# Reading a minibinder against a HEPN domain protein

The surface in question lay mostly across the helices of a HEPN domain-containing protein from Pseudomonadota. It combined aromatic and aliphatic side chains with several charged ones, and it ran out to the flexible-looking start of the chain. Over it sat a 79-residue minibinder, making contact through three helices.

The target sequence: MSEPAHIGPDVDAWLLGYMRNIADEAKRRGVDGFSFGHAQKIVNIYLKSIFVCGEHYRHPLVVQLHPPLDRQLFLGLKTHLRKNKAAYPAVAAAFTKAQKVNSSWTSFTEADYISHIAAIQALMVGRPLYEAEEHWSL

The starting binder: MSKKEKKVIKELYEIFKSEAQAEGFLIFLEILKENKEKDSSSDSEFEEPFKEVYELIKEAKSEFGVEGEEFKEVIKLLN

Every structure and binding effect described here was computed, and none was measured. A script chose the swaps, and each round was built on the running best and compared with it.

## 1. Binder positions 12, 21, 23 and 53

L12->F/Q21->L/E23->K/V53->T scored above the starting design and became the running best. On helix 1, F12 kept the leucine's contact with target I45 and added S49. On helix 2, L21 extended the glutamine's reach from target H38 to I42, while K23 lay against target V31 as the glutamate had. T53, on helix 3, stayed beside target Y46 and hydrogen-bonded to S49. Fuller coverage of the two isoleucines plausibly helped, though no swap could be credited alone.

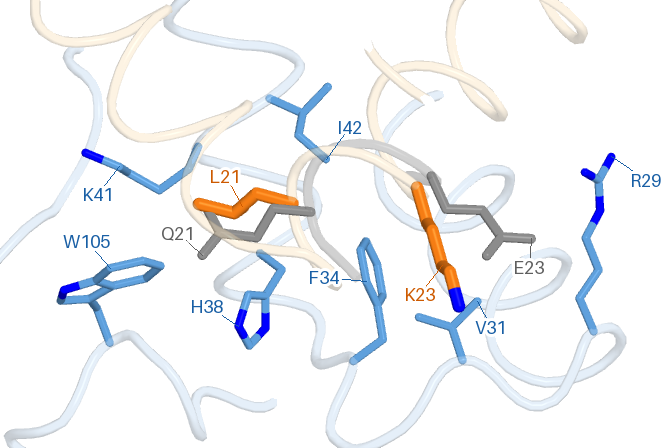
Q21->L and E23->K near target V31, H38 and I42, with old side chains gray, new ones orange and target residues blue. Each close-up shows one of several predicted models, with close polar atoms joined by dashes; the text counts only contacts that most of the models share.

## 2. Binder positions 8, 24, 31 and 52

V8->N/G24->R/I31->V/E52->D scored far below the running best, and the binder could not be placed reliably. V8 had rested against target K48 and S49, and I31 against Y18, N21 and I22. G24 had sat just off target I22, F34 and I42, so one suspicion was that a long, charged arginine found no room there.

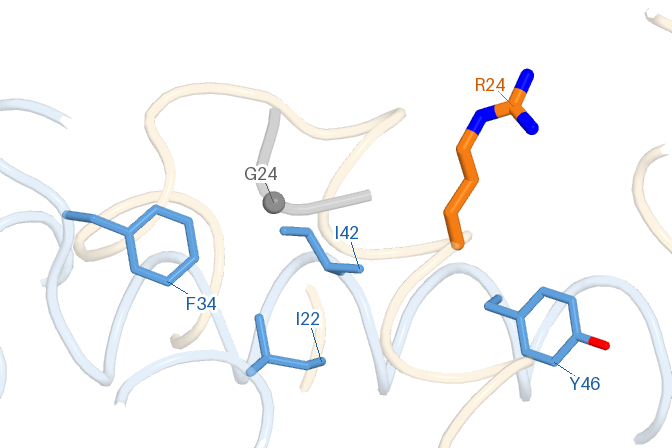
G24->R, laid onto the earlier pose, with target I22, F34, I42 and Y46.

## 3. Binder positions 12, 21 and 50

With F12->S/L21->S/F50->V, the design scored far below the running best. S12 only grazed target I45, and S21 lost the leucine's close fit against H38 and I42. V50 exchanged ring contact with target Y46 for a backbone hydrogen bond. All three side chains had shrunk, probably leaving greasy target surface poorly covered.

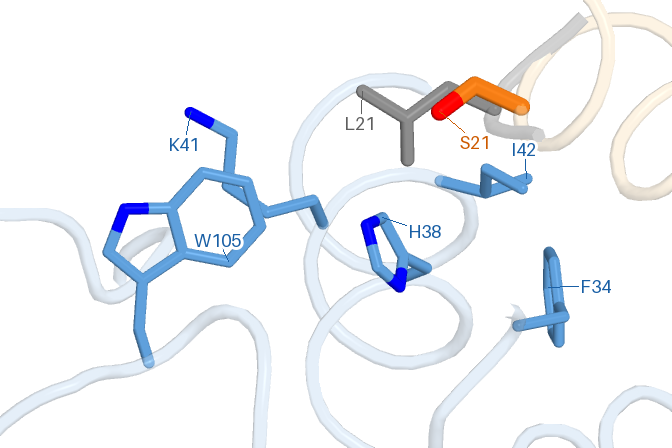
L21->S beside target F34, H38 and I42.

## 4. Binder positions 15, 21 and 46

I15->L/L21->R/F46->S scored below the running best. L15 shifted from target I45 to I42, while R21 kept target H38 but left I42 for W105. The binder's F46 had touched target W14, Y18 and Y46, and serine held none of them. Lost nonpolar contact was a reasonable explanation, but it could not be pinned on one position.

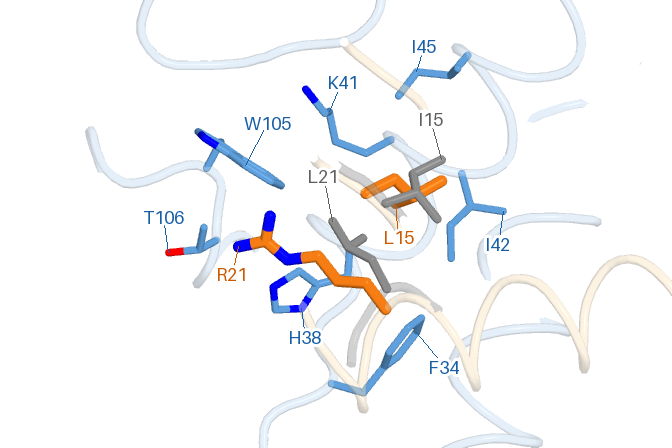
L21->R and I15->L among target H38, I42, I45 and W105.

## 5. Binder positions 8, 11 and 56

The variant V8->I/E11->T/L56->V scored below the running best. The pose shifted, and neither I8 nor T11 kept a lasting contact. Gone were E11's salt bridge to target K48 and binder K7's to target E133. V56 added target Y46 on helix 3, apparently too little to offset the loosening of helix 1.

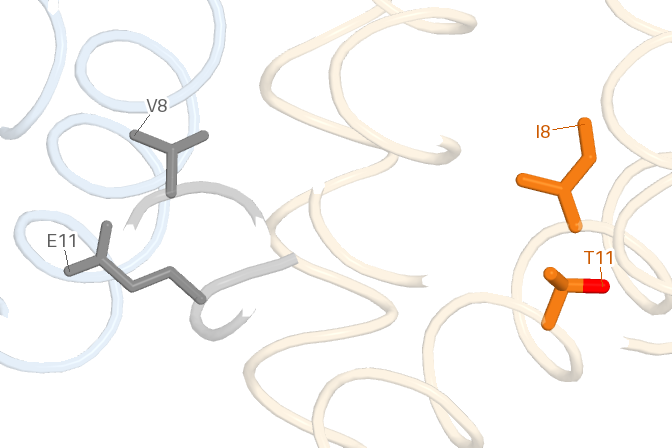
E11->T and V8->I, with the old binder laid onto the new pose and no target residue near enough to draw.

## 6. Binder positions 7, 25, 35 and 45

K7->L/F25->A/N35->W/E45->D scored far below the running best, with no trustworthy pose. The swaps removed the charge that paired with target E133, the ring that covered I42 and Y46, and the amide that hydrogen-bonded to Y18. They also shortened the side chain next to target H6. Any of these could have mattered.

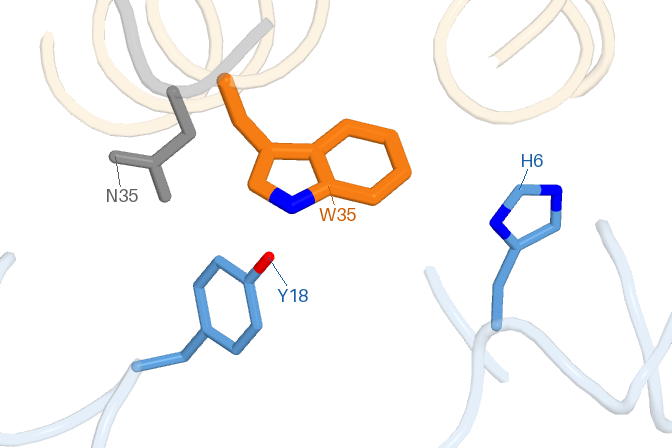
N35->W with target H6 and Y18.

## 7. Binder positions 20, 35 and 45

A20->L/N35->L/E45->Y scored level with the running best and was not kept. L20 reached target G33 and H38, which alanine had at most brushed, and Y45 added target F51 to H6. L35 still touched target Y18, without the hydrogen bond. That bond seemed dispensable here, unless the other swaps had compensated.

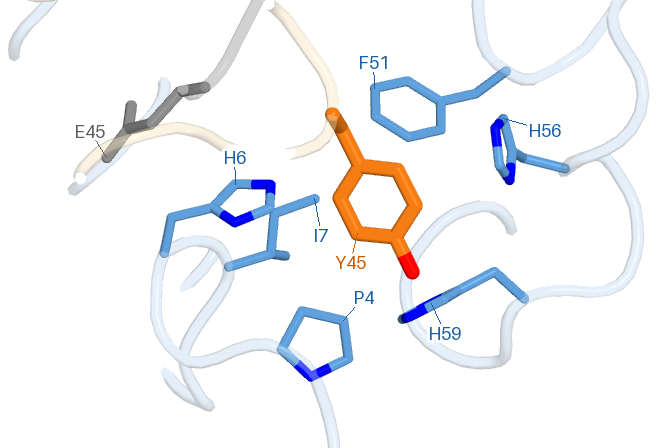
E45->Y near target H6 and F51, with the old binder laid onto the new pose.

## 8. Binder position 20

On its own, A20->I scored about even with the running best, so alanine stayed. Isoleucine settled against target F34 and H38, while binder F46 lost touch with target Y46. Position 20 evidently had room for a larger nonpolar group, but filling it brought no predicted gain.

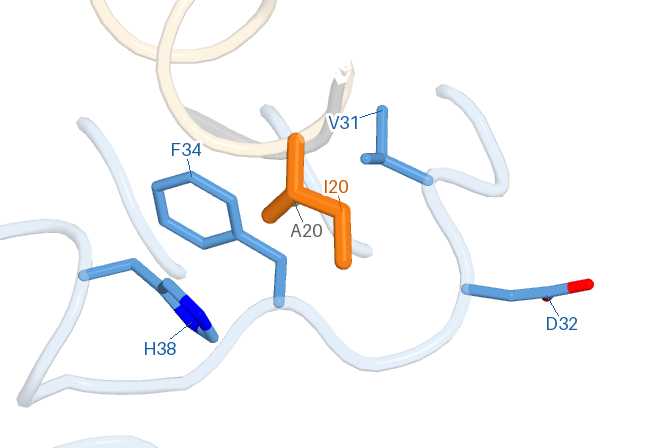
A20->I beside target V31, D32, F34 and H38.

## 9. Binder positions 11, 25, 32 and 45

E11->Q/F25->K/L32->A/E45->K scored far below the running best. No dependable placement emerged, so I could reason only from the old contacts. Glutamine lacked the charge to pair with target K48, lysine put a charge where F25 had met I42 and Y46, and alanine was short for L32's place against Y18 and Y46.

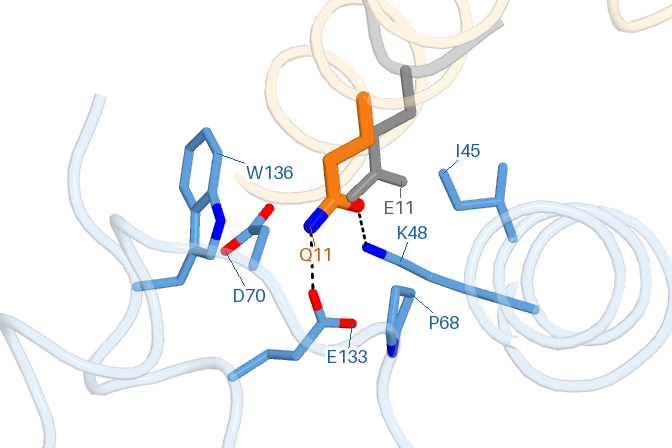
E11->Q with target I45, K48, D70 and E133.

## 10. Binder positions 42, 49 and 67

S42->N/P49->G/E67->D scored above the running best, and all three swaps were carried forward. N42, in a loop, came lightly against target H6, and position 67 made no stable contact before or after. G49 gave up the proline's contacts with target S2 and I50. Elsewhere, binder E45 gained target F51 and binder F46 lost its aromatic partners. Removing a proline may have relaxed helix 3, but the contacts did not explain the gain.

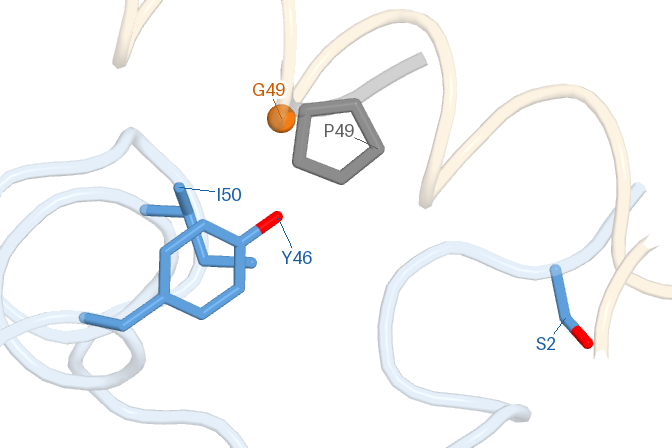
P49->G near target S2, Y46 and I50.

## 11. Binder positions 8, 29 and 41

After V8->L/L29->R/S41->N, the design scored far below the running best. L8 kept target S49 but lost K48, and neither R29 nor N41 of the binder held on to the target. Binder E5 also left target C53, and binder E45 left H6. Valine may simply have fitted its spot better, though these changes hardly accounted for so large a drop.

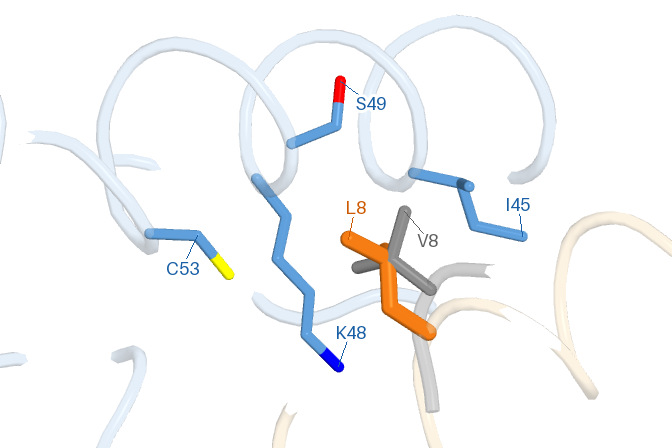
V8->L with target I45, K48, S49 and C53.

## 12. Binder position 52

The single swap E52->I scored above the running best and took its place. On helix 3, glutamate had only skimmed target S49 and I50, whereas isoleucine nestled against M1 and I50. A nonpolar side chain presumably suited those two nonpolar partners. The gain came even though binder F25 and F50 both lost contact with target Y46.

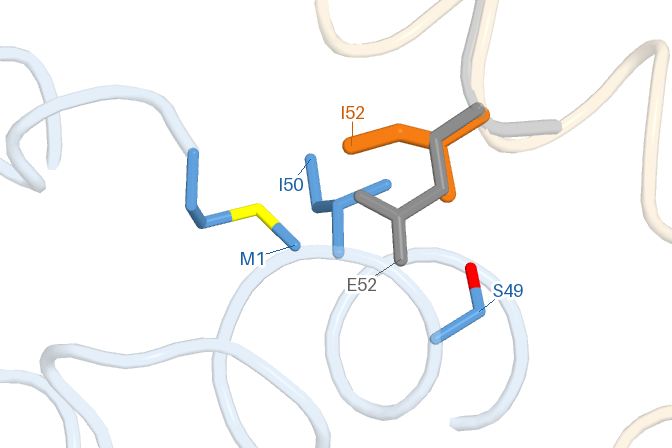
E52->I with target M1, S49 and I50.

## 13. Binder positions 8, 24 and 32

V8->Q/G24->F/L32->M scored far below the running best and left the pose uncertain. M32 was a mild replacement for the leucine against target Y18 and Y46. The other swaps echoed round 2, putting a polar group at position 8 and bulk at position 24. Crowding near target I22 and I42 was again plausible, but unproven.

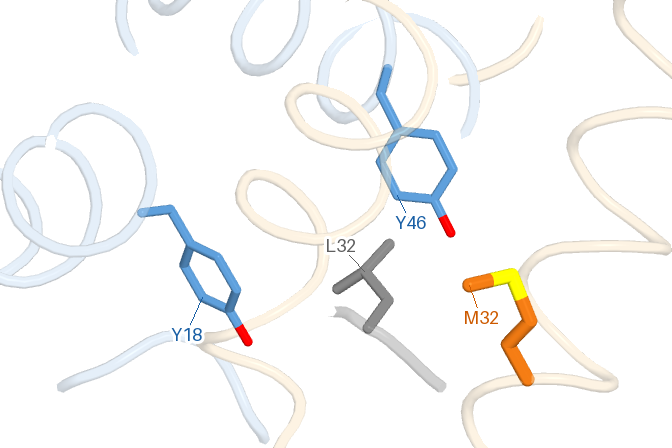
L32->M, laid onto the earlier pose, with target Y18 and Y46.

## 14. Binder position 28

F28->I, made alone, scored far below the running best. From the middle of helix 2, phenylalanine had spanned target Y18, I22, I42, V43 and Y46. Isoleucine kept the aliphatic partners and lost both tyrosines, while binder I27 slipped off target I22 and binder I31 off Y18. Being greasy was not enough: the site appeared to need the ring's reach and flat face.

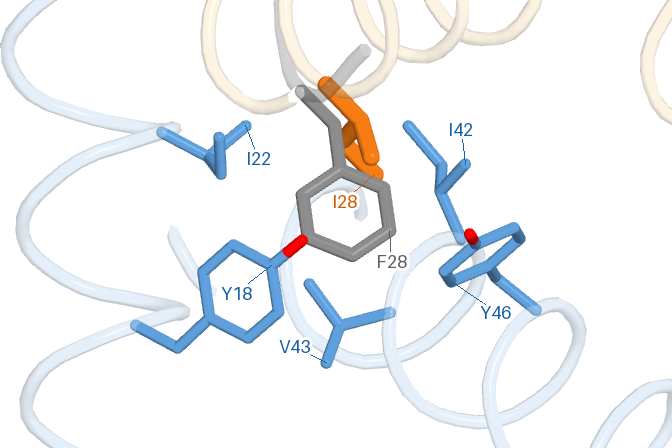
F28->I among target Y18, I22, I42, V43 and Y46.

## 15. Binder positions 7, 12, 21 and 29

The combination K7->L/F12->Y/L21->V/L29->K scored far below the running best. L7 still touched target W136 but could not pair with E133. Y12 kept target I45 and lost S49, V21 retained H38 and I42, and K29 had no lasting partner. Binder E48 also came away from target M1. The missing salt bridge was one candidate among several.

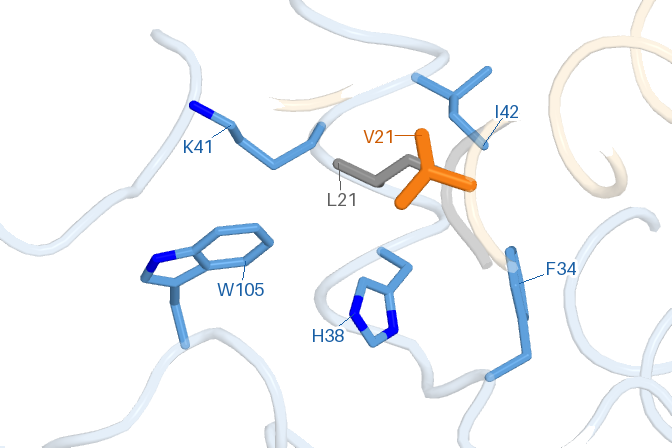
L21->V near target F34, H38 and I42.

## 16. Binder positions 11, 48 and 52

E11->L/E48->L/I52->R scored far below the running best. L11 lost target I45 and K48, and binder K7 lost E133 and W136. L48 gave up the hydrogen bond to the backbone of target M1, while R52 left M1 and I50 to hydrogen-bond with the backbone of C53. Both helix 1 and helix 3 had shed contacts, which probably outweighed the new bond.

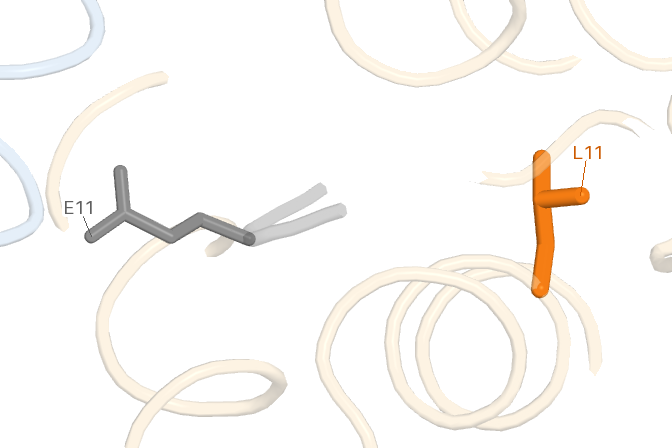
E11->L, with the old binder laid onto the new pose and no target residue within drawing range.

## 17. Binder positions 4, 35, 49 and 52

With K4->L/N35->D/G49->P/I52->E, the variant scored far below the running best. L4 gained close contact with target K48, V52 and C53, and D35 preserved the hydrogen bond to Y18. The other swaps restored starting residues: P49 touched target I50 again, and E52 lost M1 and I50. Undoing round 12 likely contributed, despite the added contacts.

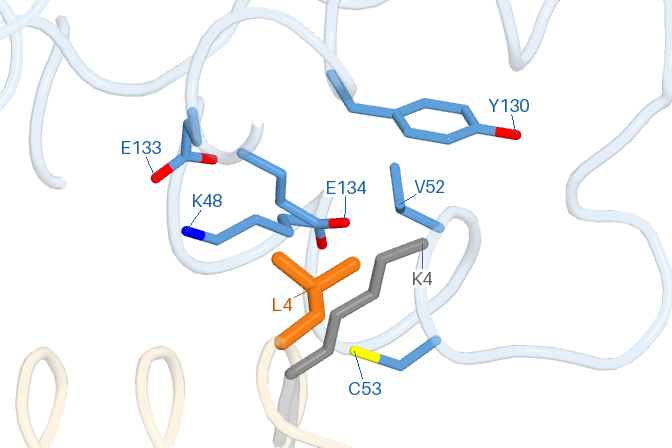
K4->L beside target K48, V52 and C53.

## 18. Binder positions 12, 24 and 31

F12->I/G24->I/I31->V scored far below the running best, without a credible pose. The side chains facing target I45 and Y18 had become smaller, while position 24 had grown. Arginine, phenylalanine and isoleucine there had now each accompanied a lost pose, which suggested a lack of space, although none was tested alone.

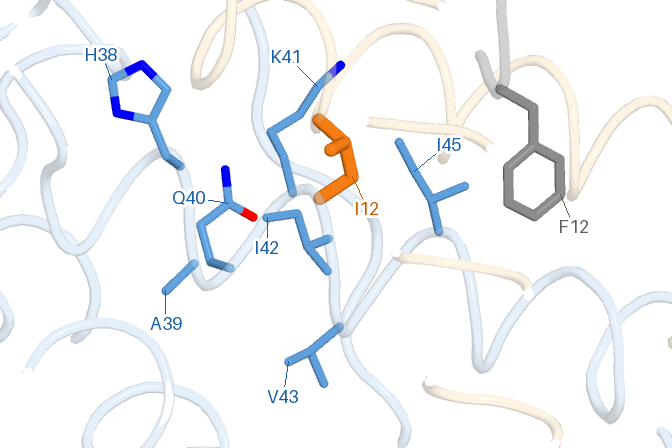
F12->I, laid onto the earlier pose, near target K41, I42 and I45.

## 19. Binder position 50

By itself, F50->N scored below the running best. Phenylalanine had only brushed target Y46, and asparagine hydrogen-bonded to it. Meanwhile, binder K7 lost target W136 and binder E48 lost its bond to M1. The ring may have been supporting the binder's own helices, a role that target contacts would not reveal.

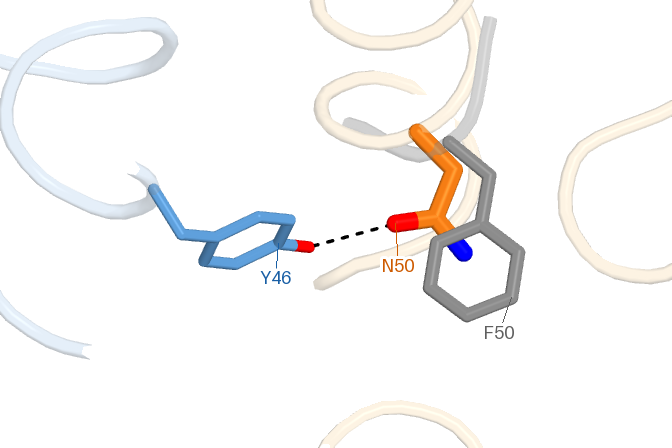
F50->N with target Y46.

## What the predictions favored

The best design overall came from round 12. It scored far above the start, with a confidently predicted interface, and carried L12->F/Q21->L/E23->K/S42->N/P49->G/E52->I/V53->T/E67->D.

Its sequence: MSKKEKKVIKEFYEIFKSEALAKGFLIFLEILKENKEKDSSNDSEFEEGFKITYELIKEAKSEFGVDGEEFKEVIKLLN

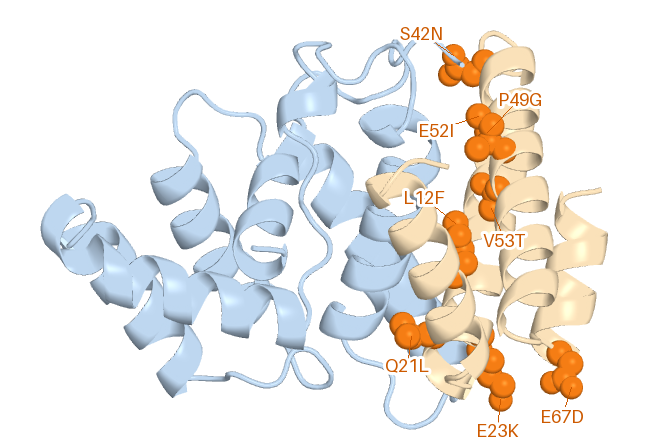
The whole final complex, with the target pale blue, the binder pale orange and side chains that differ from the start as orange spheres.

The predictions favored a nonpolar helix 2 face over target Y18, I22, I42, V43 and Y46, centred on an aromatic ring at binder position 28. Around it lay L21, F25, I27, I31 and L32, with glycine at 24 where space seemed tight. On helix 3, they favored isoleucine at 52 against target M1 and I50, and phenylalanine over asparagine at 50. Positions 28, 50 and 52 had the firmest evidence, because single swaps tested them.

On helix 1, the favored designs kept a compact V8, F12 against target I45, and the charges of K7 and E11 facing target E133 and K48. Extra bulk at position 20 bought nothing. The changes to avoid, as far as the models could tell, were shrinking the central nonpolar side chains, enlarging G24, removing those paired charges, and returning a charge to position 52.